Redesigning a minibinder against a Filimonas response regulator receiver domain

The target surface covered by this binder combines a helical stretch, rich in acidic and hydrophobic side chains, with neighboring loops. The target is a response regulator receiver domain-containing protein from Filimonas, possibly just one domain of it. All structures and binding effects here are computed, not measured.

Target sequence: MIRKILLADDDGDDRLIFTEVFDLLGDSKATLSVVENGLEVISFLESITEDGHLPNLIILDHNMPKMNGKQALEYLKNTHRYKNINVIIYSTYNDASFIGECEKLGAASIVVKPSSYDEYVAMVQDFLKLS

Starting binder, 84 residues: QFSEEEQEFIDFLDDLLDDYFENLDELSDEARRLVREFRRRHRFFRSLSRGGGRRGISSRTRRRYFRRFKRYFRRFRRRIRRNQ

In silico complex, binder last:
């Protein structure tokens, strides 16, 4: 079974590093799709006709244009077709109020964006375990 | 491993960030957020040099990141001025 991971992040630097690390880790049983905001998450999911082909894990940056990560999380968890997909919020925000709100909305985890490459690699490894 | 240009830029930013953090109280809330995000990105860029036993990023991707990081820094300076 191929694990399907969707990353939503509007920051080209983050997308560049995430894709590089994902490829370096070389998990042949995982695929990565990348979109740039919450509305693109929805469009991506709506293009999938069979529920068995939906992503196993969605990783949402919070700071995105058009629809931010918290808004996308809320939409996904309030939509019957998508509510059981694991969703991780990864953000520079570590405010307890923000974390609490995302947990109440049903996020599987909230991760603070790392400030070092080694921590970033460890983070992506953890994402692969959760998917 | 960094080029001389990359290392000189890193060292310059170390000094600049020290100045911002010594004067953090004088910044608006938004400016403080911008400075903290800038420090996170600077620390991340510094960490892209290879360490023993680690899966290192390719030189090509590091150079692409460096070019993007320089553009980010120019935007950061403009935003700081507007939010002082």
């Amino acid at each position: 079974m191929i694990r399907k991971i969707l990353l939503a992040d509007d920051d080209g630097d983050d997308r560049l590093i995430f894709t590089e690390v994902f490829d370096l880790l070389g998990d042949s049983k995982a695929t990565l799709s990348v979109v740039e905001n919450g509305l693109e998450v929805i469009s991506f999911l709506e293009s999938i006709t069979e529920d068995g082909h939906l992503p196993n894990l969605i990783i949402l940056d919070h700071n995105m244009p058009k629809m931010n990560g918290k808004q996308a999380l809320e939409y996904l968890k309030n939509t019957h077709r998508y509510k059981n997909i694991n969703v991780i919020i990864y953000s520079t925000y570590n405010d307890a109020s923000f974390i609490g709100e995302c947990e109440k909305l049903g996020a599987a985890s909230i991760v603070v964006k790392p400030s070092s490459y080694d921590e970033y690699v460890a983070m992506v490894q953890d994402f692969l375990k959760l998917s | 491993q960094f080029s001389e240009e990359e290392q000189e830029f890193i060292d310059f930013l170390d000094d600049l960030l020290d100045d911002y953090f010594e004067n953090l109280d004088e910044l608006s809330d938004e400016a403080r957020r911008l400075v903290r995000e800038f420090r996170r990105r600077h620390r991340f860029f510094r960490s892209l040099s290879r360490g023993g036993g680690r899966r290192g990023i390719s030189s090509r991707t590091r150079r692409r990141y460096f070019r993007r990081f320089k553009r980010y820094f120019r935007r950061f300076r403009r935003r700081i001025r507007r939010n002082q």

The binder's second helix lies along target residues Pro114 to Tyr117, while its third crosses the target's Asp13, Leu16, Ile17 and Glu20. Each candidate mutates the working design, the best binder so far, and is compared with it.

We begin with Ser47 to Tyr, Arg55 to Gln, Gly56 to Val and Thr61 to His, which make a far poorer predicted binder. No reliable bound arrangement emerges. Ser47 had hydrogen bonded to the backbone of target Tyr117, and Thr61 to target Glu20, so larger rings may not fit there.

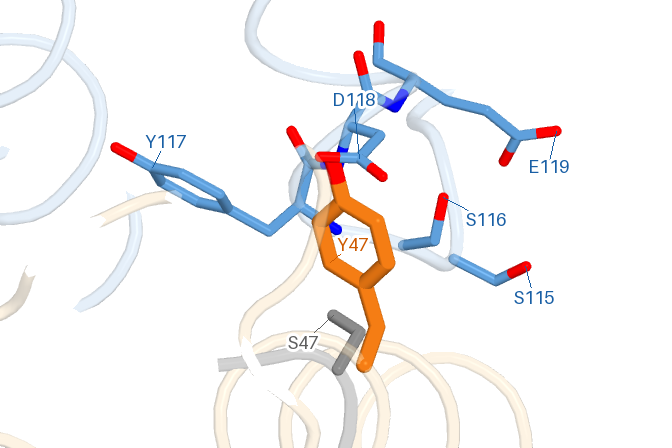
Ser47 to Tyr, overlaid on the earlier pose near target Ser116 and Tyr117, with the old side chain gray, the new one orange and target residues blue. Only one of the repeated predictions is pictured each time, with dashes for its possible hydrogen bonds; the text follows the consensus of the predictions, so the two can differ.

Next come Phe44 to Arg, Ser47 to Lys and Arg64 to Lys. The bottom line is much poorer predicted binding, with no dependable placement. Phe44 had nestled among target Ile17, Tyr117 and Tyr120, surroundings that probably disfavor a charge.

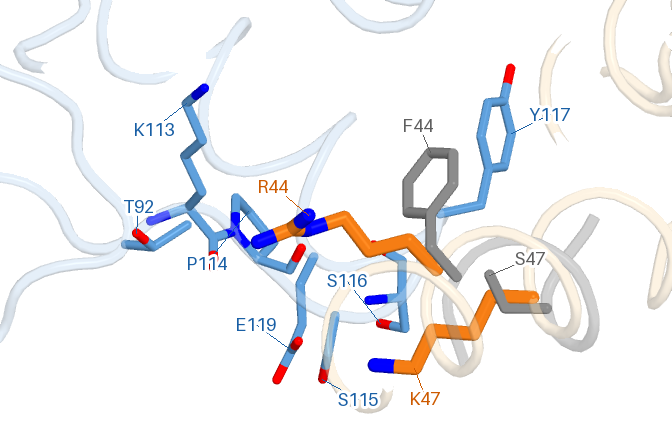
Phe44 to Arg and Ser47 to Lys, overlaid on the earlier pose beside target Lys113 to Tyr117.

With Arg40 to Lys, Phe44 to Leu and Ser47 to Val, predicted affinity falls sharply and the binder's position becomes uncertain. Arg40 and Ser47 had hydrogen bonded to the target backbone at Pro114 and Tyr117. Valine lacks serine's hydroxyl, and lysine is shorter than arginine.

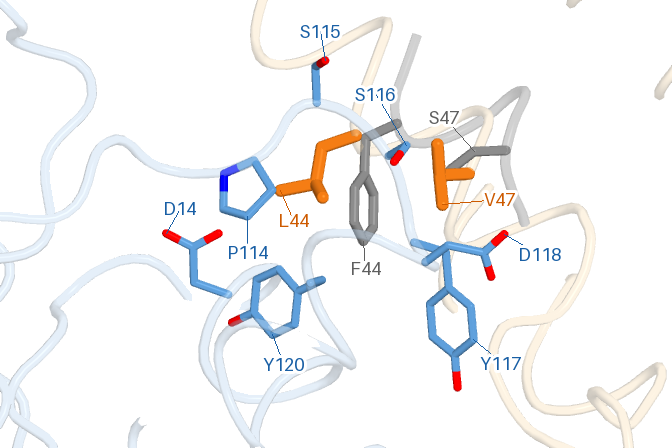
Phe44 to Leu and Ser47 to Val, overlaid on the earlier pose near target Pro114 to Tyr117.

The form carrying Leu48 to Phe, Arg55 to Lys, Tyr65 to Asn and Arg68 to His is predicted to grip less tightly. It docks differently, with Phe48 against target Ser115 instead of Tyr117. Lys55 and His68 find no lasting partner, so the salt bridge from position 68 to target Asp13 disappears. Asn65 gives up the tyrosine's packing on target Asp13, Leu16 and Ile17.

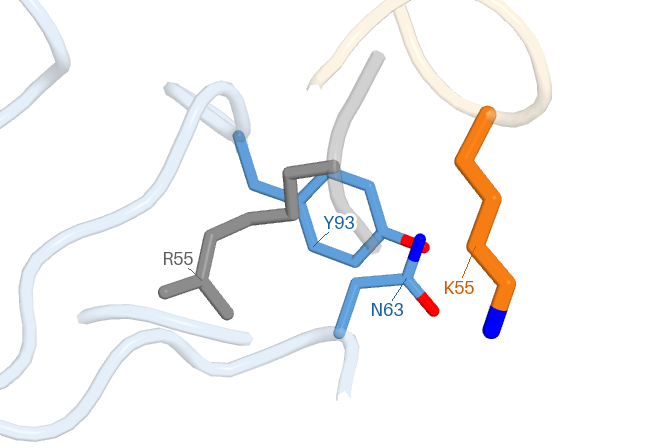
Arg55 to Lys near target Asn63 and Tyr93, with the old binder overlaid on the new pose.

For Arg40 to Lys, Ser47 to Thr and Arg55 to Tyr, the computed verdict is strongly destabilizing for binding. The complex is too uncertain to read. Threonine keeps a hydroxyl, but its methyl may crowd target Ser116, and the other mutations could equally be responsible.

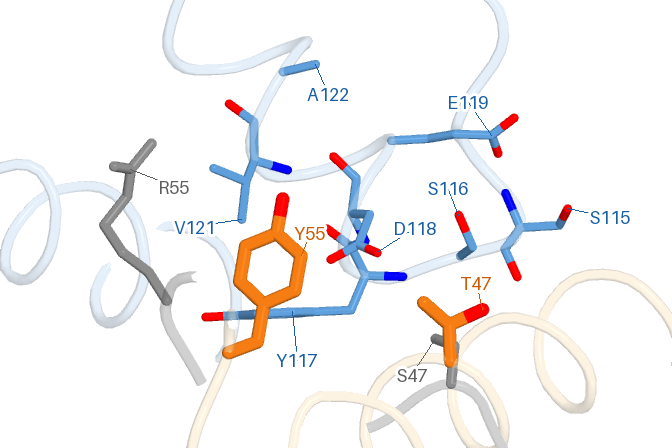
Arg55 to Tyr and Ser47 to Thr, overlaid on the earlier pose near target Ser115 to Glu119.

With Arg40 to Pro, Ser47 to Asp, Arg64 to Gln and Arg68 to Ile, the binder is expected to trail the working design badly. No trustworthy pose appears. Proline can disrupt a helix, isoleucine cannot form a salt bridge with target Asp13, and the lost positive charge probably hurts against an acidic surface.

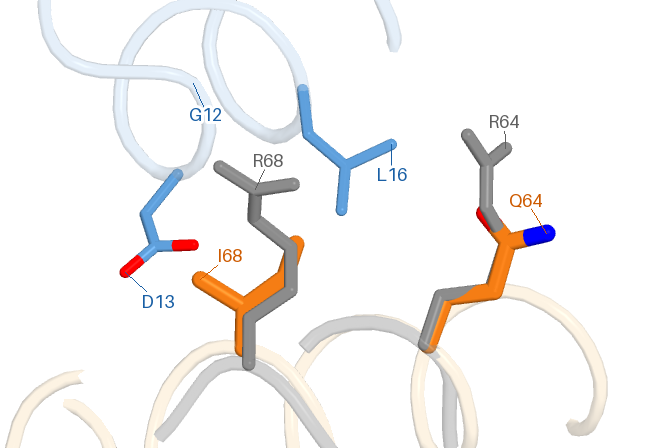
Arg68 to Ile and Arg64 to Gln, overlaid on the earlier pose by target Gly12, Asp13 and Leu16.

Phe44 to Met, Leu48 to Val, Ile57 to Phe and Tyr65 to Phe together give a much poorer predicted binder, again without a credible placement. The first three positions had all packed against target Tyr117. The replacements are hydrophobic, so shape may be the problem.

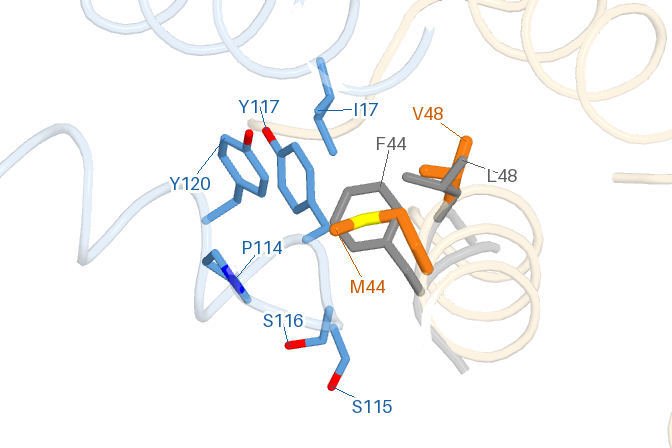
Phe44 to Met and Leu48 to Val near target Ile17, Tyr117 and Tyr120.

For Arg41 to Lys, Phe44 to Ile and Arg64 to Lys, the upshot is improved predicted binding, and this candidate becomes the working design. Lys41 keeps the salt bridges to target Asp11 and Asp13, and Lys64 still rests on target Leu16. Ile44 packs only on target Ser115, while Ser58 loses its hydrogen bonds to target Glu20. Arg40 gains a salt bridge to target Asp14, which may outweigh those losses and the new proximity of binder Glu37 to the target's aspartates.

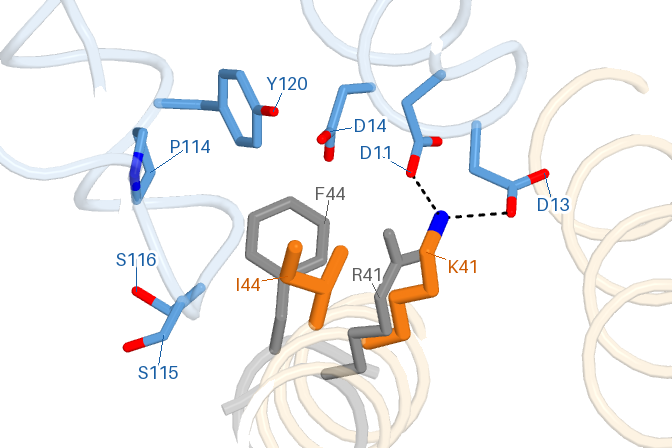
Phe44 to Ile and Arg41 to Lys near target Asp11, Asp13, Asp14 and Ser115.

When Glu37 to Tyr and Arg40 to Tyr are introduced, predicted affinity falls. Tyr37 trades charge repulsion for a hydrogen bond to target Asp11. Tyr40 hydrogen bonds to target Asp14, but lacks arginine's salt bridge and its bond to the target backbone at Pro114, plausibly the greater cost.

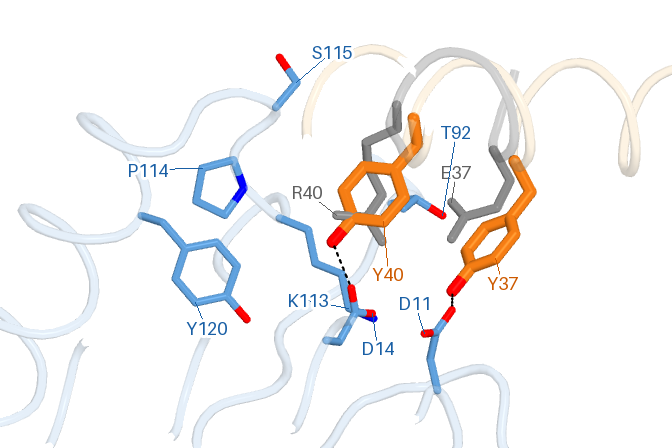
Arg40 to Tyr and Glu37 to Tyr near target Asp11, Asp14, Thr92 and Pro114.

The Ser58 to Val and Tyr72 to Thr form is predicted to grip more tightly, and it becomes the working design. Both old residues only grazed the target. Now Val58 packs on target Tyr117, a natural partner for a nonpolar side chain, and Thr72 hydrogen bonds to target Asp13. Lys64 gains a salt bridge to target Glu20, Ile57 shifts to target Leu24, and Arg55 loses its backbone bond to target Tyr117.

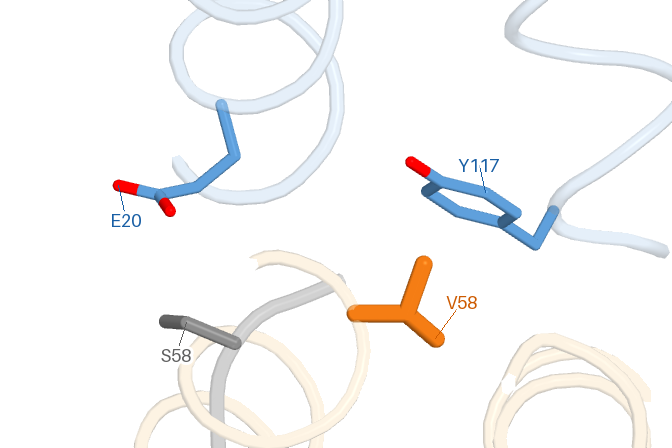
Ser58 to Val beside target Glu20 and Tyr117.

The next candidate carries Asp19 to Gly, Phe38 to Met, Ser49 to Gly and Thr61 to Ile. The computed verdict is stabilizing for binding, so all four are carried forward. Only position 61 touches the target consistently, and isoleucine keeps the packing on target Glu20 while losing the hydrogen bond. Binder Glu37 no longer sits close to target Asp11, which may help, but the contacts do not clearly explain the gain.

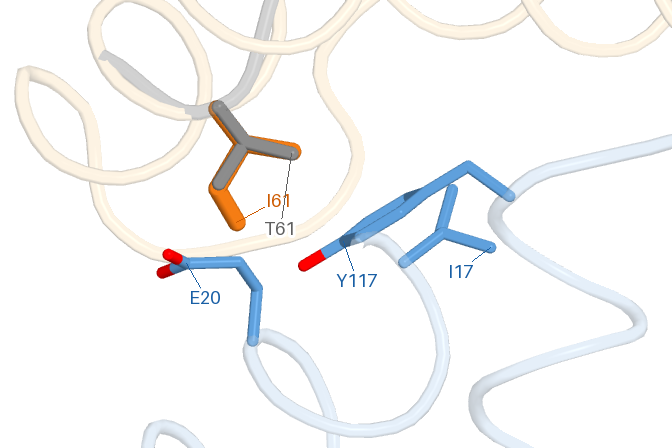
Thr61 to Ile near target Ile17, Glu20 and Tyr117.

Given Lys41 to Ser, Val58 to Tyr, Ile61 to Met and Tyr65 to His, the binder is expected to fall far short of the working design. Its placement is unresolved. Serine cannot replace the salt bridges to target Asp11 and Asp13, and tyrosine may be too bulky where valine met target Tyr117.

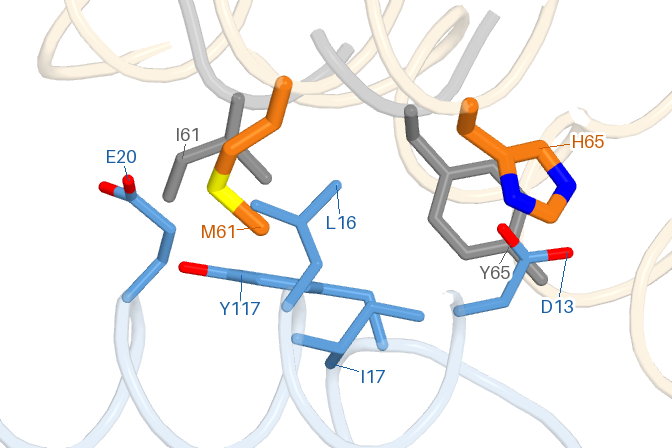
Ile61 to Met and Tyr65 to His near target Asp13, Leu16, Ile17 and Glu20.

Relative to the working design, Glu22 to Ala and Arg77 to Lys make a roughly equivalent predicted binder. Neither position engages the target, before or after, and the mutations are not kept.

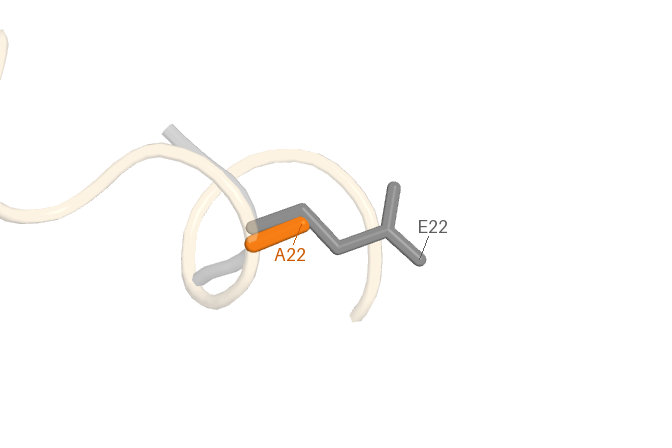
Glu22 to Ala, with no target residue near enough to draw.

The bottom line on Arg40 to Ser and Ile44 to Val is poorer predicted binding. Val44 preserves the packing and backbone hydrogen bond with target Ser115. Ser40 only brushes the target loop, losing the links to Asp14 and Pro114 on the target. That looks the likelier cause, even though Lys41 picks up target Asp14.

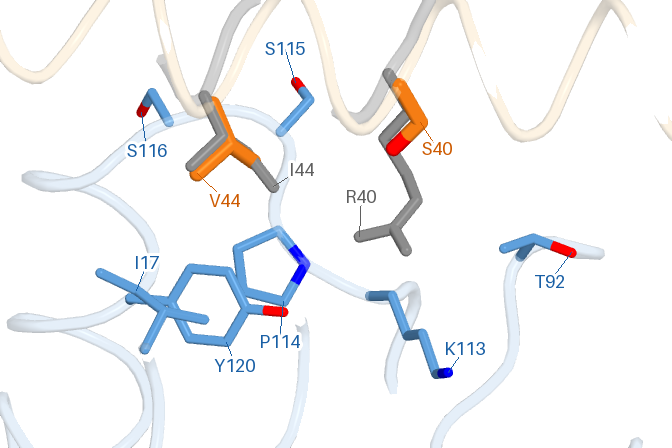
Arg40 to Ser and Ile44 to Val near target Thr92, Lys113, Pro114 and Ser115.

Under Glu37 to Gln, Leu48 to Glu, Ile61 to Leu and Tyr65 to Phe, predicted affinity drops steeply. Leu61 and Phe65 retain their predecessors' packing. However, Gln37 loses a hydrogen bond to target Thr92, and Glu48 leaves target Tyr117. Replacing that hydrophobic contact with a charge may explain much of the drop.

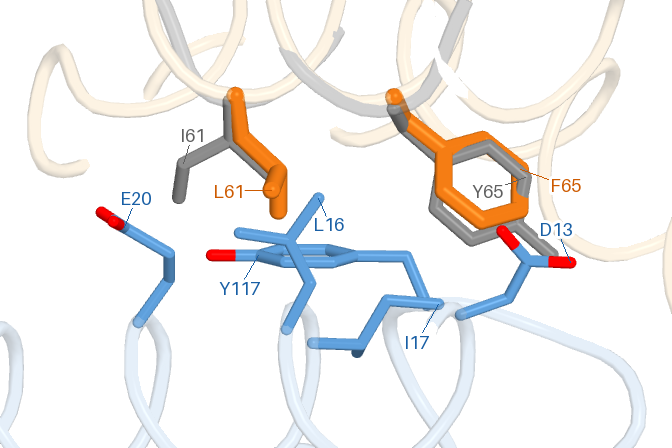
Tyr65 to Phe and Ile61 to Leu near target Leu16, Ile17, Glu20 and Tyr117.

The form with Phe2 to Leu, Arg36 to Lys and Ile57 to Ala is predicted to grip about as tightly as the working design, which stays unchanged. The first two positions have no stable target partner. Ala57 scarcely reaches target Leu24, suggesting that the isoleucine's packing there adds little.

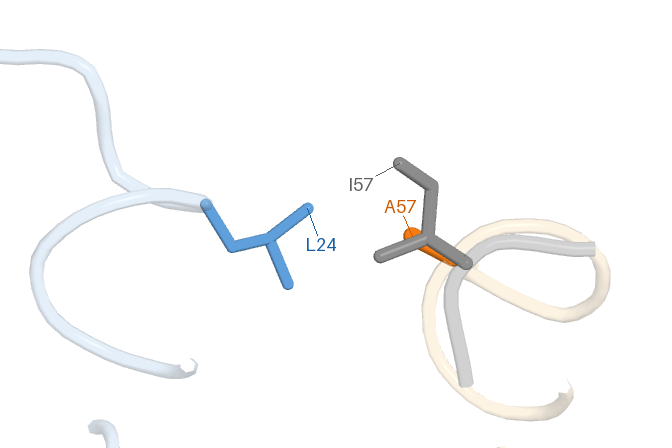
Ile57 to Ala beside target Leu24.

Arg54 to Gln, Ile57 to Lys, Tyr65 to Gln and Phe69 to Tyr are computed to be strongly destabilizing for binding. Lys57 still meets target Leu24, while positions 54 and 69 lose only glancing contacts. Gln65 touches target Leu16 and Ile17 but no longer Asp13, and Lys64 leaves target Leu16. A polar amide probably covers this patch less well than a ring.

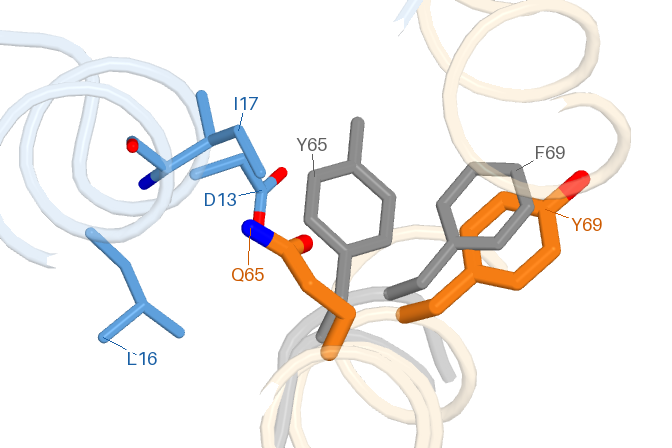
Tyr65 to Gln and Phe69 to Tyr near target Asp13, Leu16 and Ile17.

With Arg40 to Glu, Ser47 to Asn, Val58 to Thr and Phe69 to Trp included, the binder is expected to underperform by a wide margin. No convincing complex forms in the model. Glu40 would put negative charge beside target Asp14, and Thr58 would make the contact with target Tyr117 more polar.

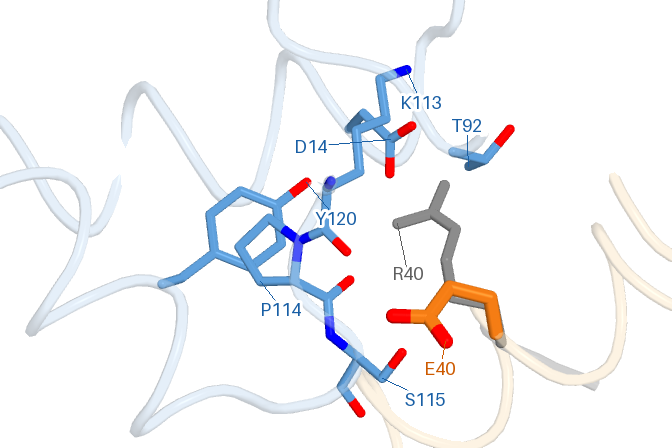
Arg40 to Glu, overlaid on the earlier pose near target Asp14, Lys113 and Pro114.

The best design overall carries Asp19 to Gly, Phe38 to Met, Arg41 to Lys, Phe44 to Ile, Ser49 to Gly, Ser58 to Val, Thr61 to Ile, Arg64 to Lys and Tyr72 to Thr. It is predicted to bind far better than the starting design, and its interface is modelled with confidence.

Final sequence: QFSEEEQEFIDFLDDLLDGYFENLDELSDEARRLVREMRRKHRIFRSLGRGGGRRGIVSRIRRKYFRRFKRTFRRFRRRIRRNQ

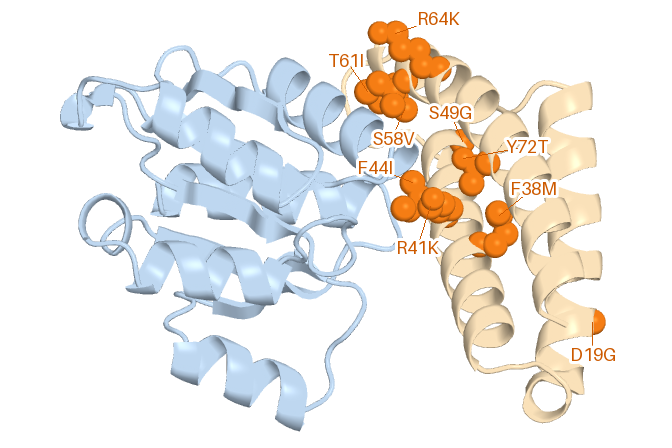
The final complex, with the target pale blue, the binder pale orange and side chains that differ from the start as orange spheres.

The predictions favor positive charge facing this target's acids: binder Arg40 at Asp14, Lys41 at Asp11 and Asp13, Lys64 at Glu20 and Arg68 at Asp13, where Thr72 adds a hydrogen bond. They also favor hydrophobic packing, with binder Ile44 on target Ser115, Leu48 and Val58 on target Tyr117, Ile61 against target Glu20, and Tyr65 over target Leu16 and Ile17. Binder position 47 appears to suit a small serine that bonds to the target backbone, whereas position 57 tolerates trimming.

Every candidate replacing Arg40, Ser47, Leu48 or Tyr65 fares worse in the predictions, although each also carries other mutations, so no single cause is established. On that evidence, avoid enlarging position 47, putting charge at 44 or 48, or removing the positive charges that meet the target's aspartates.